The starting design is an antibody Fv that sits against the loops and strands of a DUF427 domain-containing protein.

Target: MQAQWNGKVIASSNNIVMVDGNAYFPLEDLDQVYFEPSSHTTECGWKGTASYYNINVDGKVNENAAWFYANPKEAAKQIKGRVAFWKGVVVN

Starting design: VH: QVQLVQSGAEVKKPGSSVKVSCKASGGDFIISYISWVRQAPGQGLEYLGEVFPYTDTTNYNKKFKGRVTITADKSTSTAYMELSSLRSEDTAVYYCARNMDGGPIDDGGLAYWGQGTMVTVSS VL: DVVMTQSPLSLPVTLGQPASISCRSSQSLLDSDGFTDLNWFQQRPGQSPRRLIYKASFRDSGVPDRFSGSGSGTDFTLKISRVEAEDVGVYYCMQSLEYPYTFGQGTKLEIK

In silico complex, binder last:
Amino acid sequence: MQAQWNGKVIASSNNIVMVDGNAYFPLEDLDQVYFEPSSHTTECGWKGTASYYNINVDGKVNENAAWFYANPKEAAKQIKGRVAFWKGVVVN
Amino acid sequence: QVQLVQSGAEVKKPGSSVKVSCKASGGDFIISYISWVRQAPGQGLEYLGEVFPYTDTTNYNKKFKGRVTITADKSTSTAYMELSSLRSEDTAVYYCARNMDGGPIDDGGLAYWGQGTMVTVSS
Amino acid sequence: DVVMTQSPLSLPVTLGQPASISCRSSQSLLDSDGFTDLNWFQQRPGQSPRRLIYKASFRDSGVPDRFSGSGSGTDFTLKISRVEAEDVGVYYCMQSLEYPYTFGQGTKLEIK
Repeated sequence: MQAQWNGKVIASSNNIVMVDGNAYFPLEDLDQVYFEPSSHTTECGWKGTASYYNINVDGKVNENAAWFYANPKEAAKQIKGRVAFWKGVVVN
Repeated sequence: QVQLVQSGAEVKKPGSSVKVSCKASGGDFIISYISWVRQAPGQGLEYLGEVFPYTDTTNYNKKFKGRVTITADKSTSTAYMELSSLRSEDTAVYYCARNMDGGPIDDGGLAYWGQGTMVTVSS
Repeated sequence: DVVMTQSPLSLPVTLGQPASISCRSSQSLLDSDGFTDLNWFQQRPGQSPRRLIYKASFRDSGVPDRFSGSGSGTDFTLKISRVEAEDVGVYYCMQSLEYPYTFGQGTKLEIK
């Protein structure tokens, strides 16, 4: 399974966990050159506090386009540290 | 597609109880919030409460204090709402509703709705 | 409980014209994530409610783009850019910031 944005494959993995319709990639399967830390966080009632990356491909930035749970709640423990995508990132 | 199918209409006497079922399909019931809302004839919408089946965590509207019980059966993907000590003013259509499948943000719930169950309380 | 107040309660509109429905909350609906926890529902005659808008301005899947939500703090608006016959029904706002979730009184939209 691959994630693509702005013409680049930014993640590729055969070790995906599917939760609630989203594909969660292992952190090690991200091409780290395209990812920048973000200070943004959000709360999900059953998954916990989401942290985010910005995606930067050739100087074009997609802010907060990737999320992960560093310390998920029990119901979401299987996705701890795994990264999912939205905001126009194509996952297939 | 997510579908919520509720049990059929009920006629009850004052002082009795009613239990309405809500069977979910087309999603992941266990990690979904299932909410209950009622509507008296010709009136607006009133939130009763919700359940999160994975943890069996509930939130109730305190207006119904002790009269409403919301449960989930994970093996059948079915939520239940029981209202006890029925009064004539409890006559309403009772709806179940579910949050959407989602990304990192809670949507606040009530994205998918059941067809409604008419409960009539009369002597 | 958060009180939700809608206006107008009755809204006759001409087919093809815009419509606007207001909703006001007794307190700010801004959550800790920076979203506004305000929802809009449509109930057509004889049908279950249908969510149109969540987080004040996010349109649900399958909702026509003639529906738009706006507002922040305590004042919110649902707009229909061009009213169609199928839009007849009652519209409710609802806050989802605090339990219990609470609805406005409803706005009945009719074609005149």

All structures and outcomes here are computed, not measured. Binder residues are marked heavy or light, and numbering runs sequentially along each chain.

Heavy I31 and F52 rest against target W46, while heavy P104 meets target Y52, W67 and W86. Heavy D101 lies near target D20, and light D33 contacts target T42 and E43.

## Variant 1

Problem: What do heavy F52V and Y54T do in CDR-H2?

Solution: The variant greatly underperforms the start, our first template, in silico. The lost rings lie against target W46 and A75. Smaller side chains probably cannot replace them, though no reliable pose emerges.

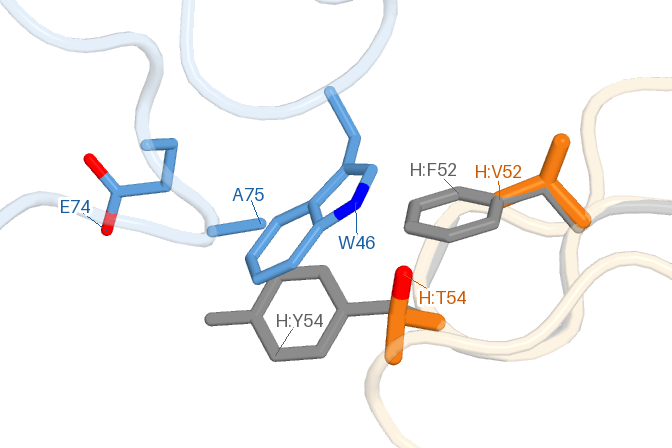
Heavy F52V and Y54T on the template's pose, old side chains gray, new ones orange, and target W46, E74 and A75 blue. These views use one predicted model apiece and draw its polar contacts as dashes; the text counts only contacts that most of the models share.

## Variant 2

Problem: Does heavy D28T in CDR-H1 matter?

Solution: It is expected to reduce affinity. The aspartate has no lasting target contact and the variant's placement is uncertain, so contacts offer no explanation.

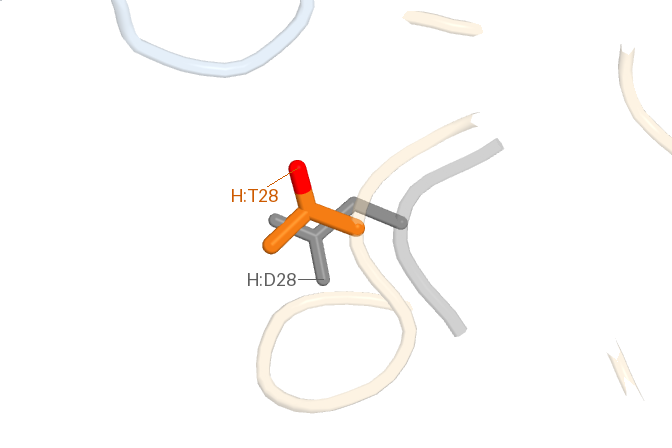
Heavy D28T, with no target residue close enough to draw.

## Variant 3

Problem: How does heavy I31Y in CDR-H1 fare with heavy D101S and I105D in CDR-H3?

Solution: The trio underperforms badly in silico, without a dependable pose. Heavy I105 grazes target Y52 and W86, where a charge may be unwelcome, but no mutation is isolated.

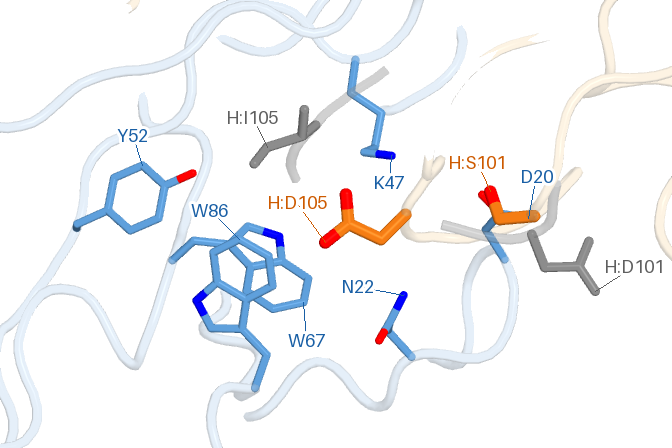
Heavy I105D and D101S on the template's pose, near target D20, Y52 and W86.

## Variant 4

Problem: What follows from heavy T55Y in CDR-H2?

Solution: It is expected to enhance affinity greatly, and this variant becomes the template. Threonine makes no stable contact, whereas tyrosine lies against target E74 and A75 and hydrogen-bonds to their backbone. Its longer reach probably bridges a gap.

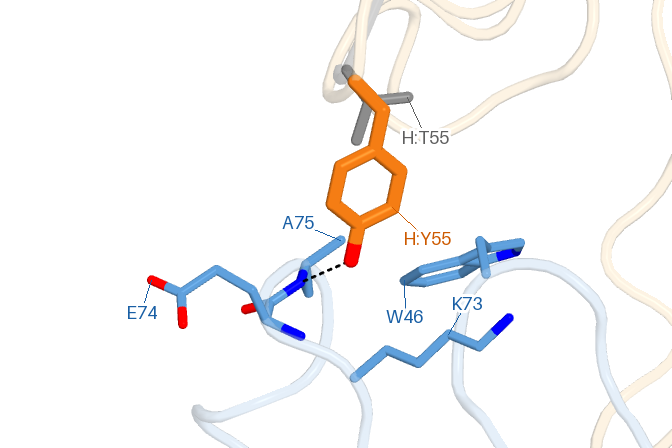
Heavy T55Y beside target W46, E74 and A75.

## Variant 5

Problem: What if heavy I31Y and D101S accompany light D33N in CDR-L1?

Solution: The combination outperforms in silico and becomes the template. Heavy Y31 keeps contact with target W46, adds V19 and A75, and hydrogen-bonds to Q78. Heavy S101 replaces a likely repulsion from target D20 with a hydrogen bond, and heavy D28 gains a bond to that residue's backbone. Contacts at light 33 are unchanged.

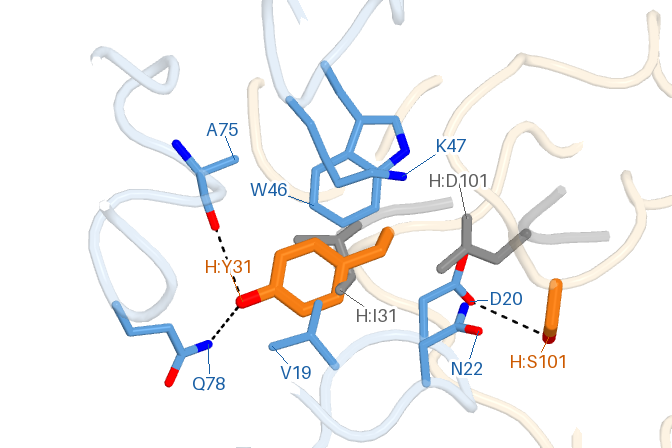
Heavy I31Y and D101S among target V19, D20, W46 and Q78.

## Variant 6

Problem: What does the reversal light N33D do alone?

Solution: It underperforms in silico, so asparagine stays. Both residues touch target T42 and bond to the target E43 backbone, but heavy S101 now loses target D20. A neutral amide may suit the neighborhood of acidic E43 better.

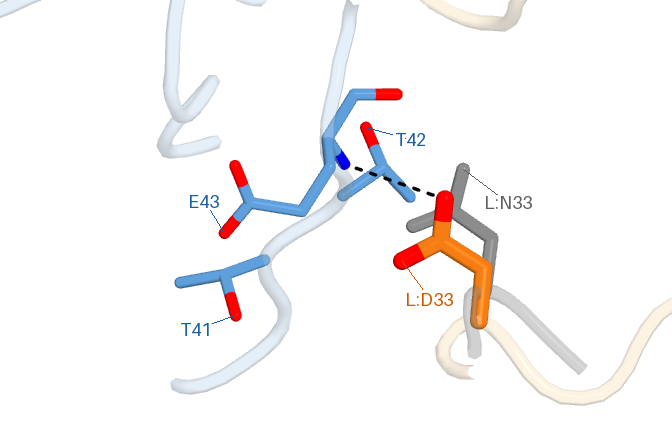
Light N33D beside target T41, T42 and E43.

## Variant 7

Problem: How do heavy Y31I and G102W compare with the template?

Solution: They are expected to enhance affinity, and both carry forward. Heavy I31 touches target D20 and W46, giving up tyrosine's wider contacts. Heavy W102 trades glycine's backbone bonds to target D20 and N22 for packing against W86. That aromatic contact may drive the gain, though heavy Y55 and S101 also add bonds to the target backbone.

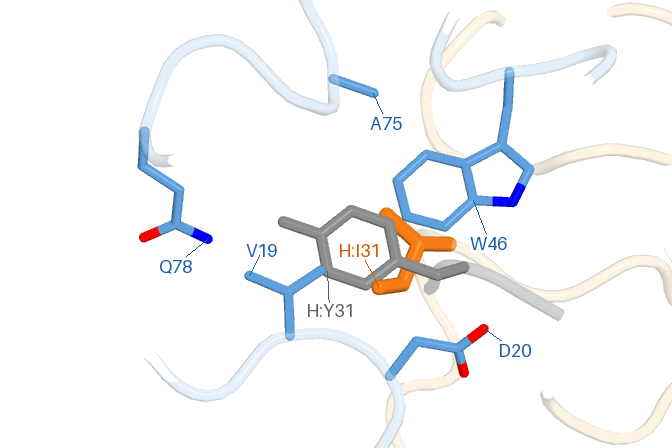
Heavy Y31I among target V19, D20, W46 and Q78.

## Variant 8

Problem: What comes of heavy Y55H, S101G and P104K?

Solution: They are expected to reduce affinity sharply. The original residues engage the target's E74 loop, D20 and aromatic cluster, respectively. Lysine plausibly suits those rings poorly, but no trustworthy pose shows what happens.

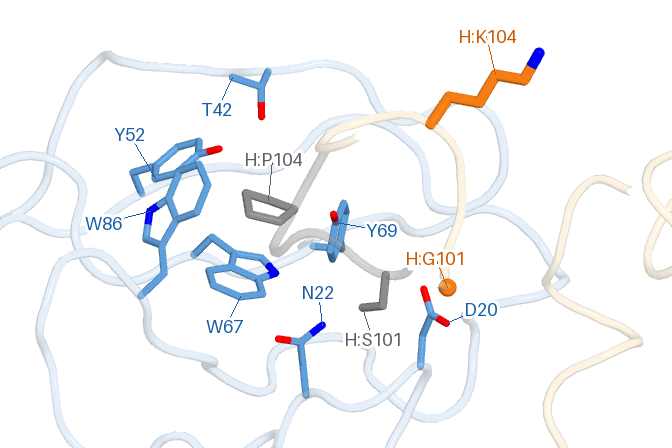
Heavy P104K and S101G on the template's pose, near target D20, Y52, W67 and W86.

## Variant 9

Problem: Where do heavy Y33W, heavy S101G and light N33F lead?

Solution: The variant underperforms markedly in silico. Heavy W33 loses tyrosine's contact with target W46, heavy G101 loses serine's bonds to target D20, and light F33 touches target E43 without bonding to its backbone. Heavy Y55 also sheds contacts, so several losses may add up.

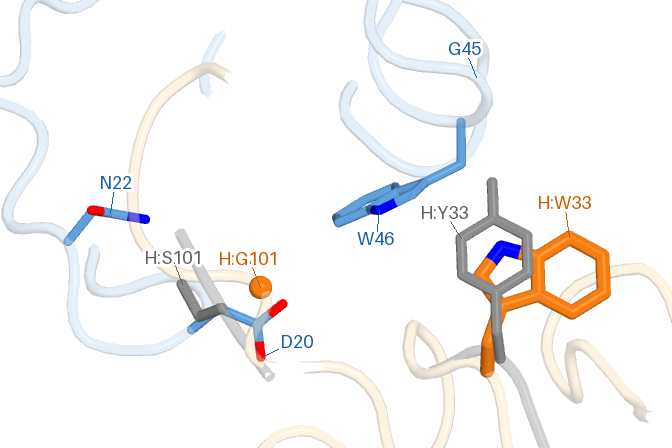
Heavy S101G and Y33W near target D20, N22 and W46.

## Variant 10

Problem: What is the effect of heavy D28T with S101D?

Solution: The pair is expected to reduce affinity. Heavy D101 puts negative charge back beside target D20 and loses the bond to target N22. New salt bridges, heavy D101 to target K47 and heavy R98 to target D20, apparently do not compensate. Heavy D28T may share the cost.

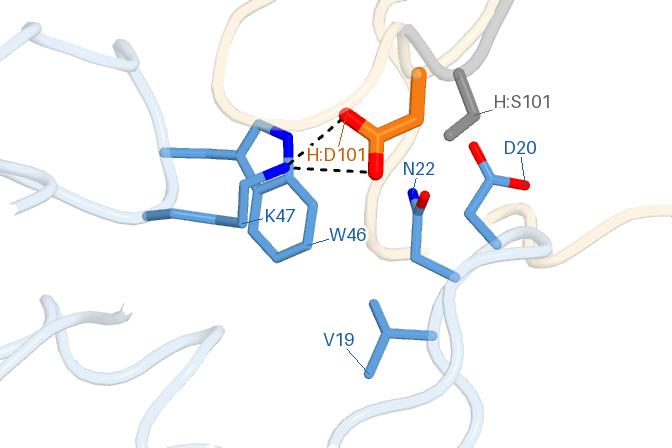
Heavy S101D among target D20, N22 and K47.

## Variant 11

Problem: And heavy D28T with N99S in CDR-H3?

Solution: This variant underperforms in silico. Neither position holds the target before or after, leaving the result unexplained.

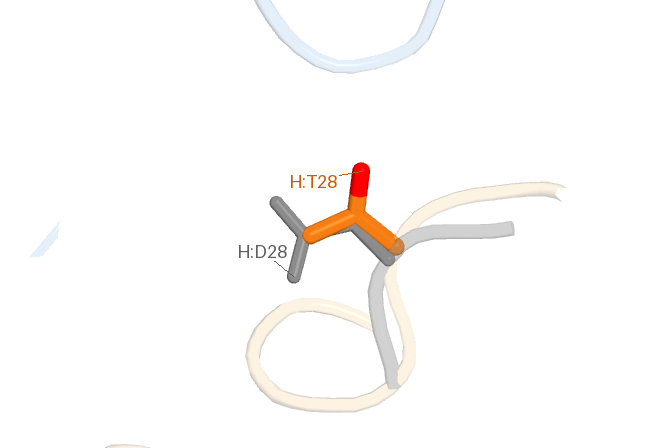
Heavy D28T, with no target residue in drawing range.

## Variant 12

Problem: How does the template respond to heavy I31T and F52V?

Solution: They are expected to reduce affinity substantially. Heavy T31 keeps target W46 but loses D20, while heavy V52 no longer reaches W46. Thinner nonpolar cover around that tryptophan is a likely cause.

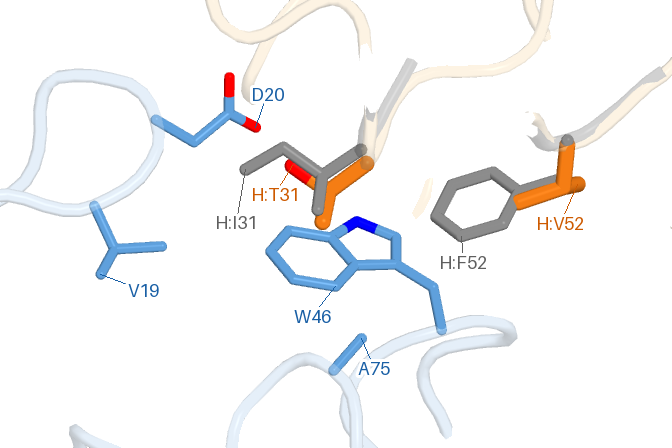
Heavy I31T and F52V near target D20 and W46.

## Variant 13

Problem: What about heavy S101F, heavy P104D and light N33I?

Solution: In silico, the variant underperforms severely and cannot be placed with confidence. Nonpolar groups replace side chains that bond to target D20 and E43, and a charge replaces the proline facing the target's aromatic cluster. Each is a plausible mismatch.

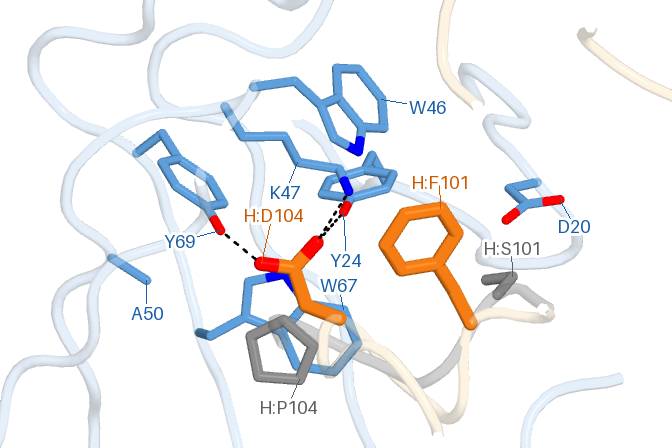
Heavy P104D and S101F with target D20, W46, W67 and Y69.

## Variant 14

Problem: What do heavy Y33N, Y54T and Y55W change?

Solution: They are expected to reduce affinity greatly, and the pose is uncertain. The three tyrosines together cover target W46, E74 and A75. Two rings disappear, and tryptophan probably cannot reproduce the hydrogen bonds of heavy Y55.

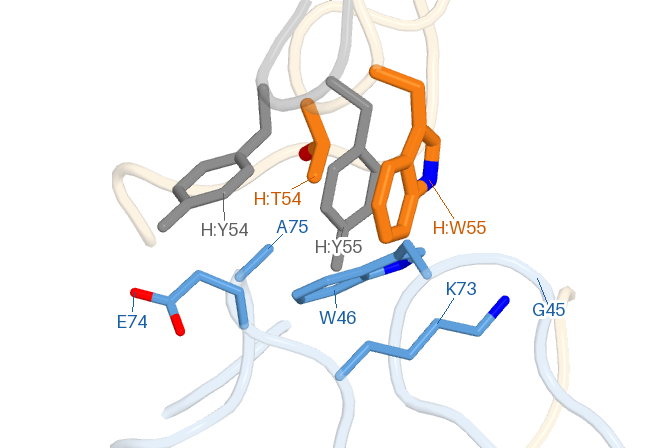
Heavy Y55W and Y54T with target W46, E74 and A75.

## Variant 15

Problem: How does heavy F52R perform alone?

Solution: It underperforms by a wide margin in silico, with no settled pose. Phenylalanine's contact with target W46 seems to depend on a nonpolar ring, which flexible, charged arginine lacks.

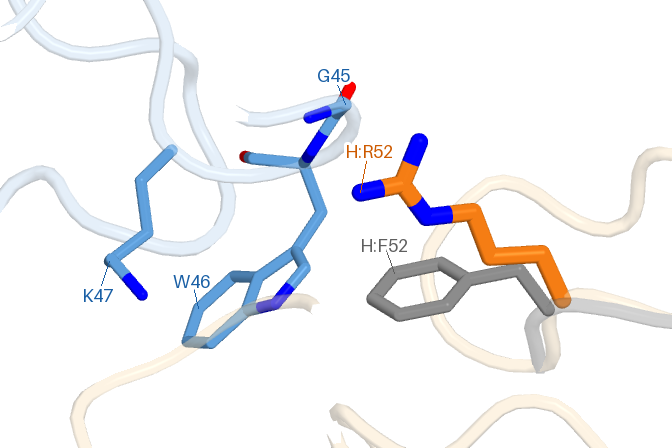
Heavy F52R on the template's pose, beside target G45, W46 and K47.

## Variant 16

Problem: What does heavy P104W do in CDR-H3?

Solution: It is expected to reduce affinity steeply. Tryptophan still touches target Y52, W67 and W86, but the backbone bond to target Y69 disappears, and heavy Y55, S101 and I105 each lose a contact. Proline's compact, rigid ring probably sets the loop's shape.

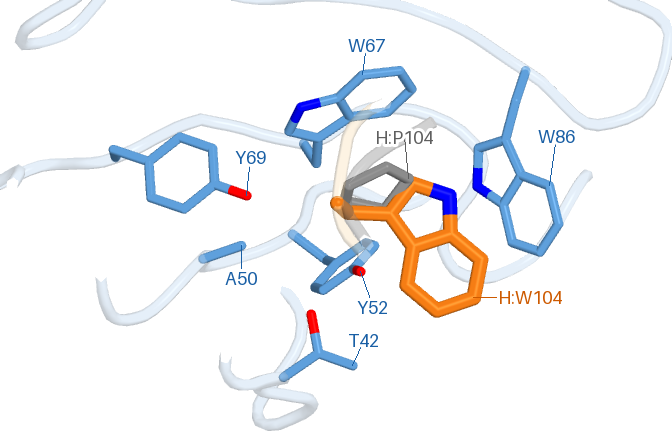
Heavy P104W among target Y52, W67, Y69 and W86.

## Variant 17

Problem: How do heavy Y33S and F52Q fare together?

Solution: They underperform heavily in silico. Both rings lean on target W46, and neither polar replacement maintains a contact, suggesting that this tryptophan favors aromatic neighbors.

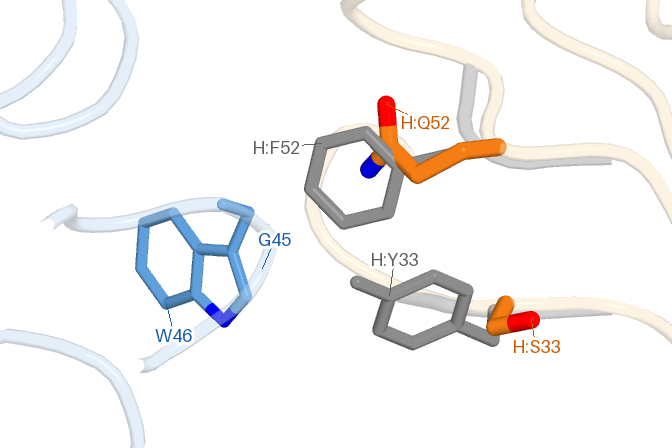
Heavy Y33S and F52Q near target G45 and W46.

## Variant 18

Problem: What results from heavy P104V, heavy I105S and light F35Y?

Solution: The set is expected to reduce affinity greatly. Heavy V104 keeps the aromatic contacts, but its backbone bond shifts from target Y69 to T42. Heavy S105 trades packing against target T42 for a bond to the E43 backbone, and light Y35 only brushes target W86. A shifted CDR-H3 may be responsible.

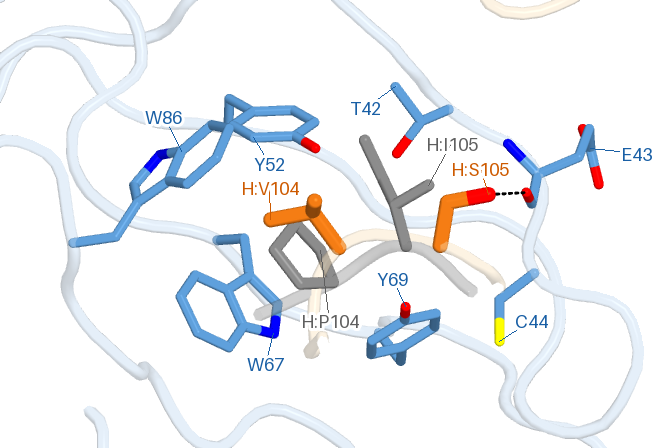
Heavy P104V and I105S among target T42, E43, Y69 and W86.

## What the target wants

The best design is variant 7, which far outperforms the start in silico and has a confidently predicted interface. It carries heavy T55Y, D101S and G102W, plus light D33N.

Final design: VH: QVQLVQSGAEVKKPGSSVKVSCKASGGDFIISYISWVRQAPGQGLEYLGEVFPYYDTTNYNKKFKGRVTITADKSTSTAYMELSSLRSEDTAVYYCARNMSWGPIDDGGLAYWGQGTMVTVSS VL: DVVMTQSPLSLPVTLGQPASISCRSSQSLLDSNGFTDLNWFQQRPGQSPRRLIYKASFRDSGVPDRFSGSGSGTDFTLKISRVEAEDVGVYYCMQSLEYPYTFGQGTKLEIK

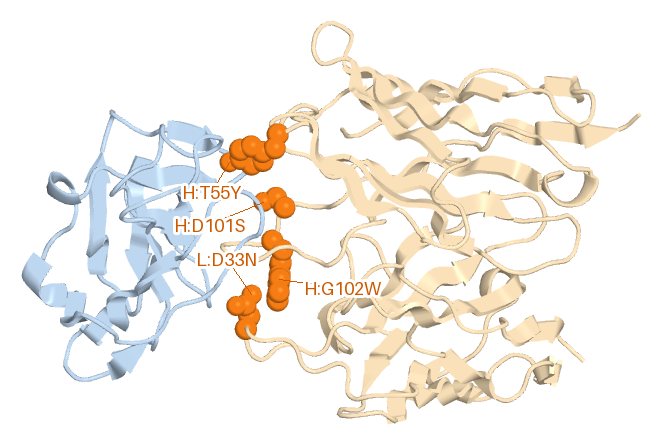
The final complex, target pale blue and binder pale orange, with side chains that differ from the start as orange spheres.

The predictions favor surrounding target W46 with nonpolar heavy I31 and aromatic heavy Y33 and F52. Tyrosines at heavy 54 and 55 cover target E74 and A75, with heavy Y55 also bonding to their backbone. Target Y52, W67 and W86 are best matched by proline at heavy 104, joined by heavy W102, whose benefit is never isolated.

Near target D20 and E43, the predictions favor small, neutral hydrogen-bonding side chains: serine at heavy 101 and asparagine at light 33. They disfavor acids at those positions, stripping rings from around target W46, and replacing heavy P104. They also favor aspartate over threonine at heavy 28, for reasons the contacts do not reveal.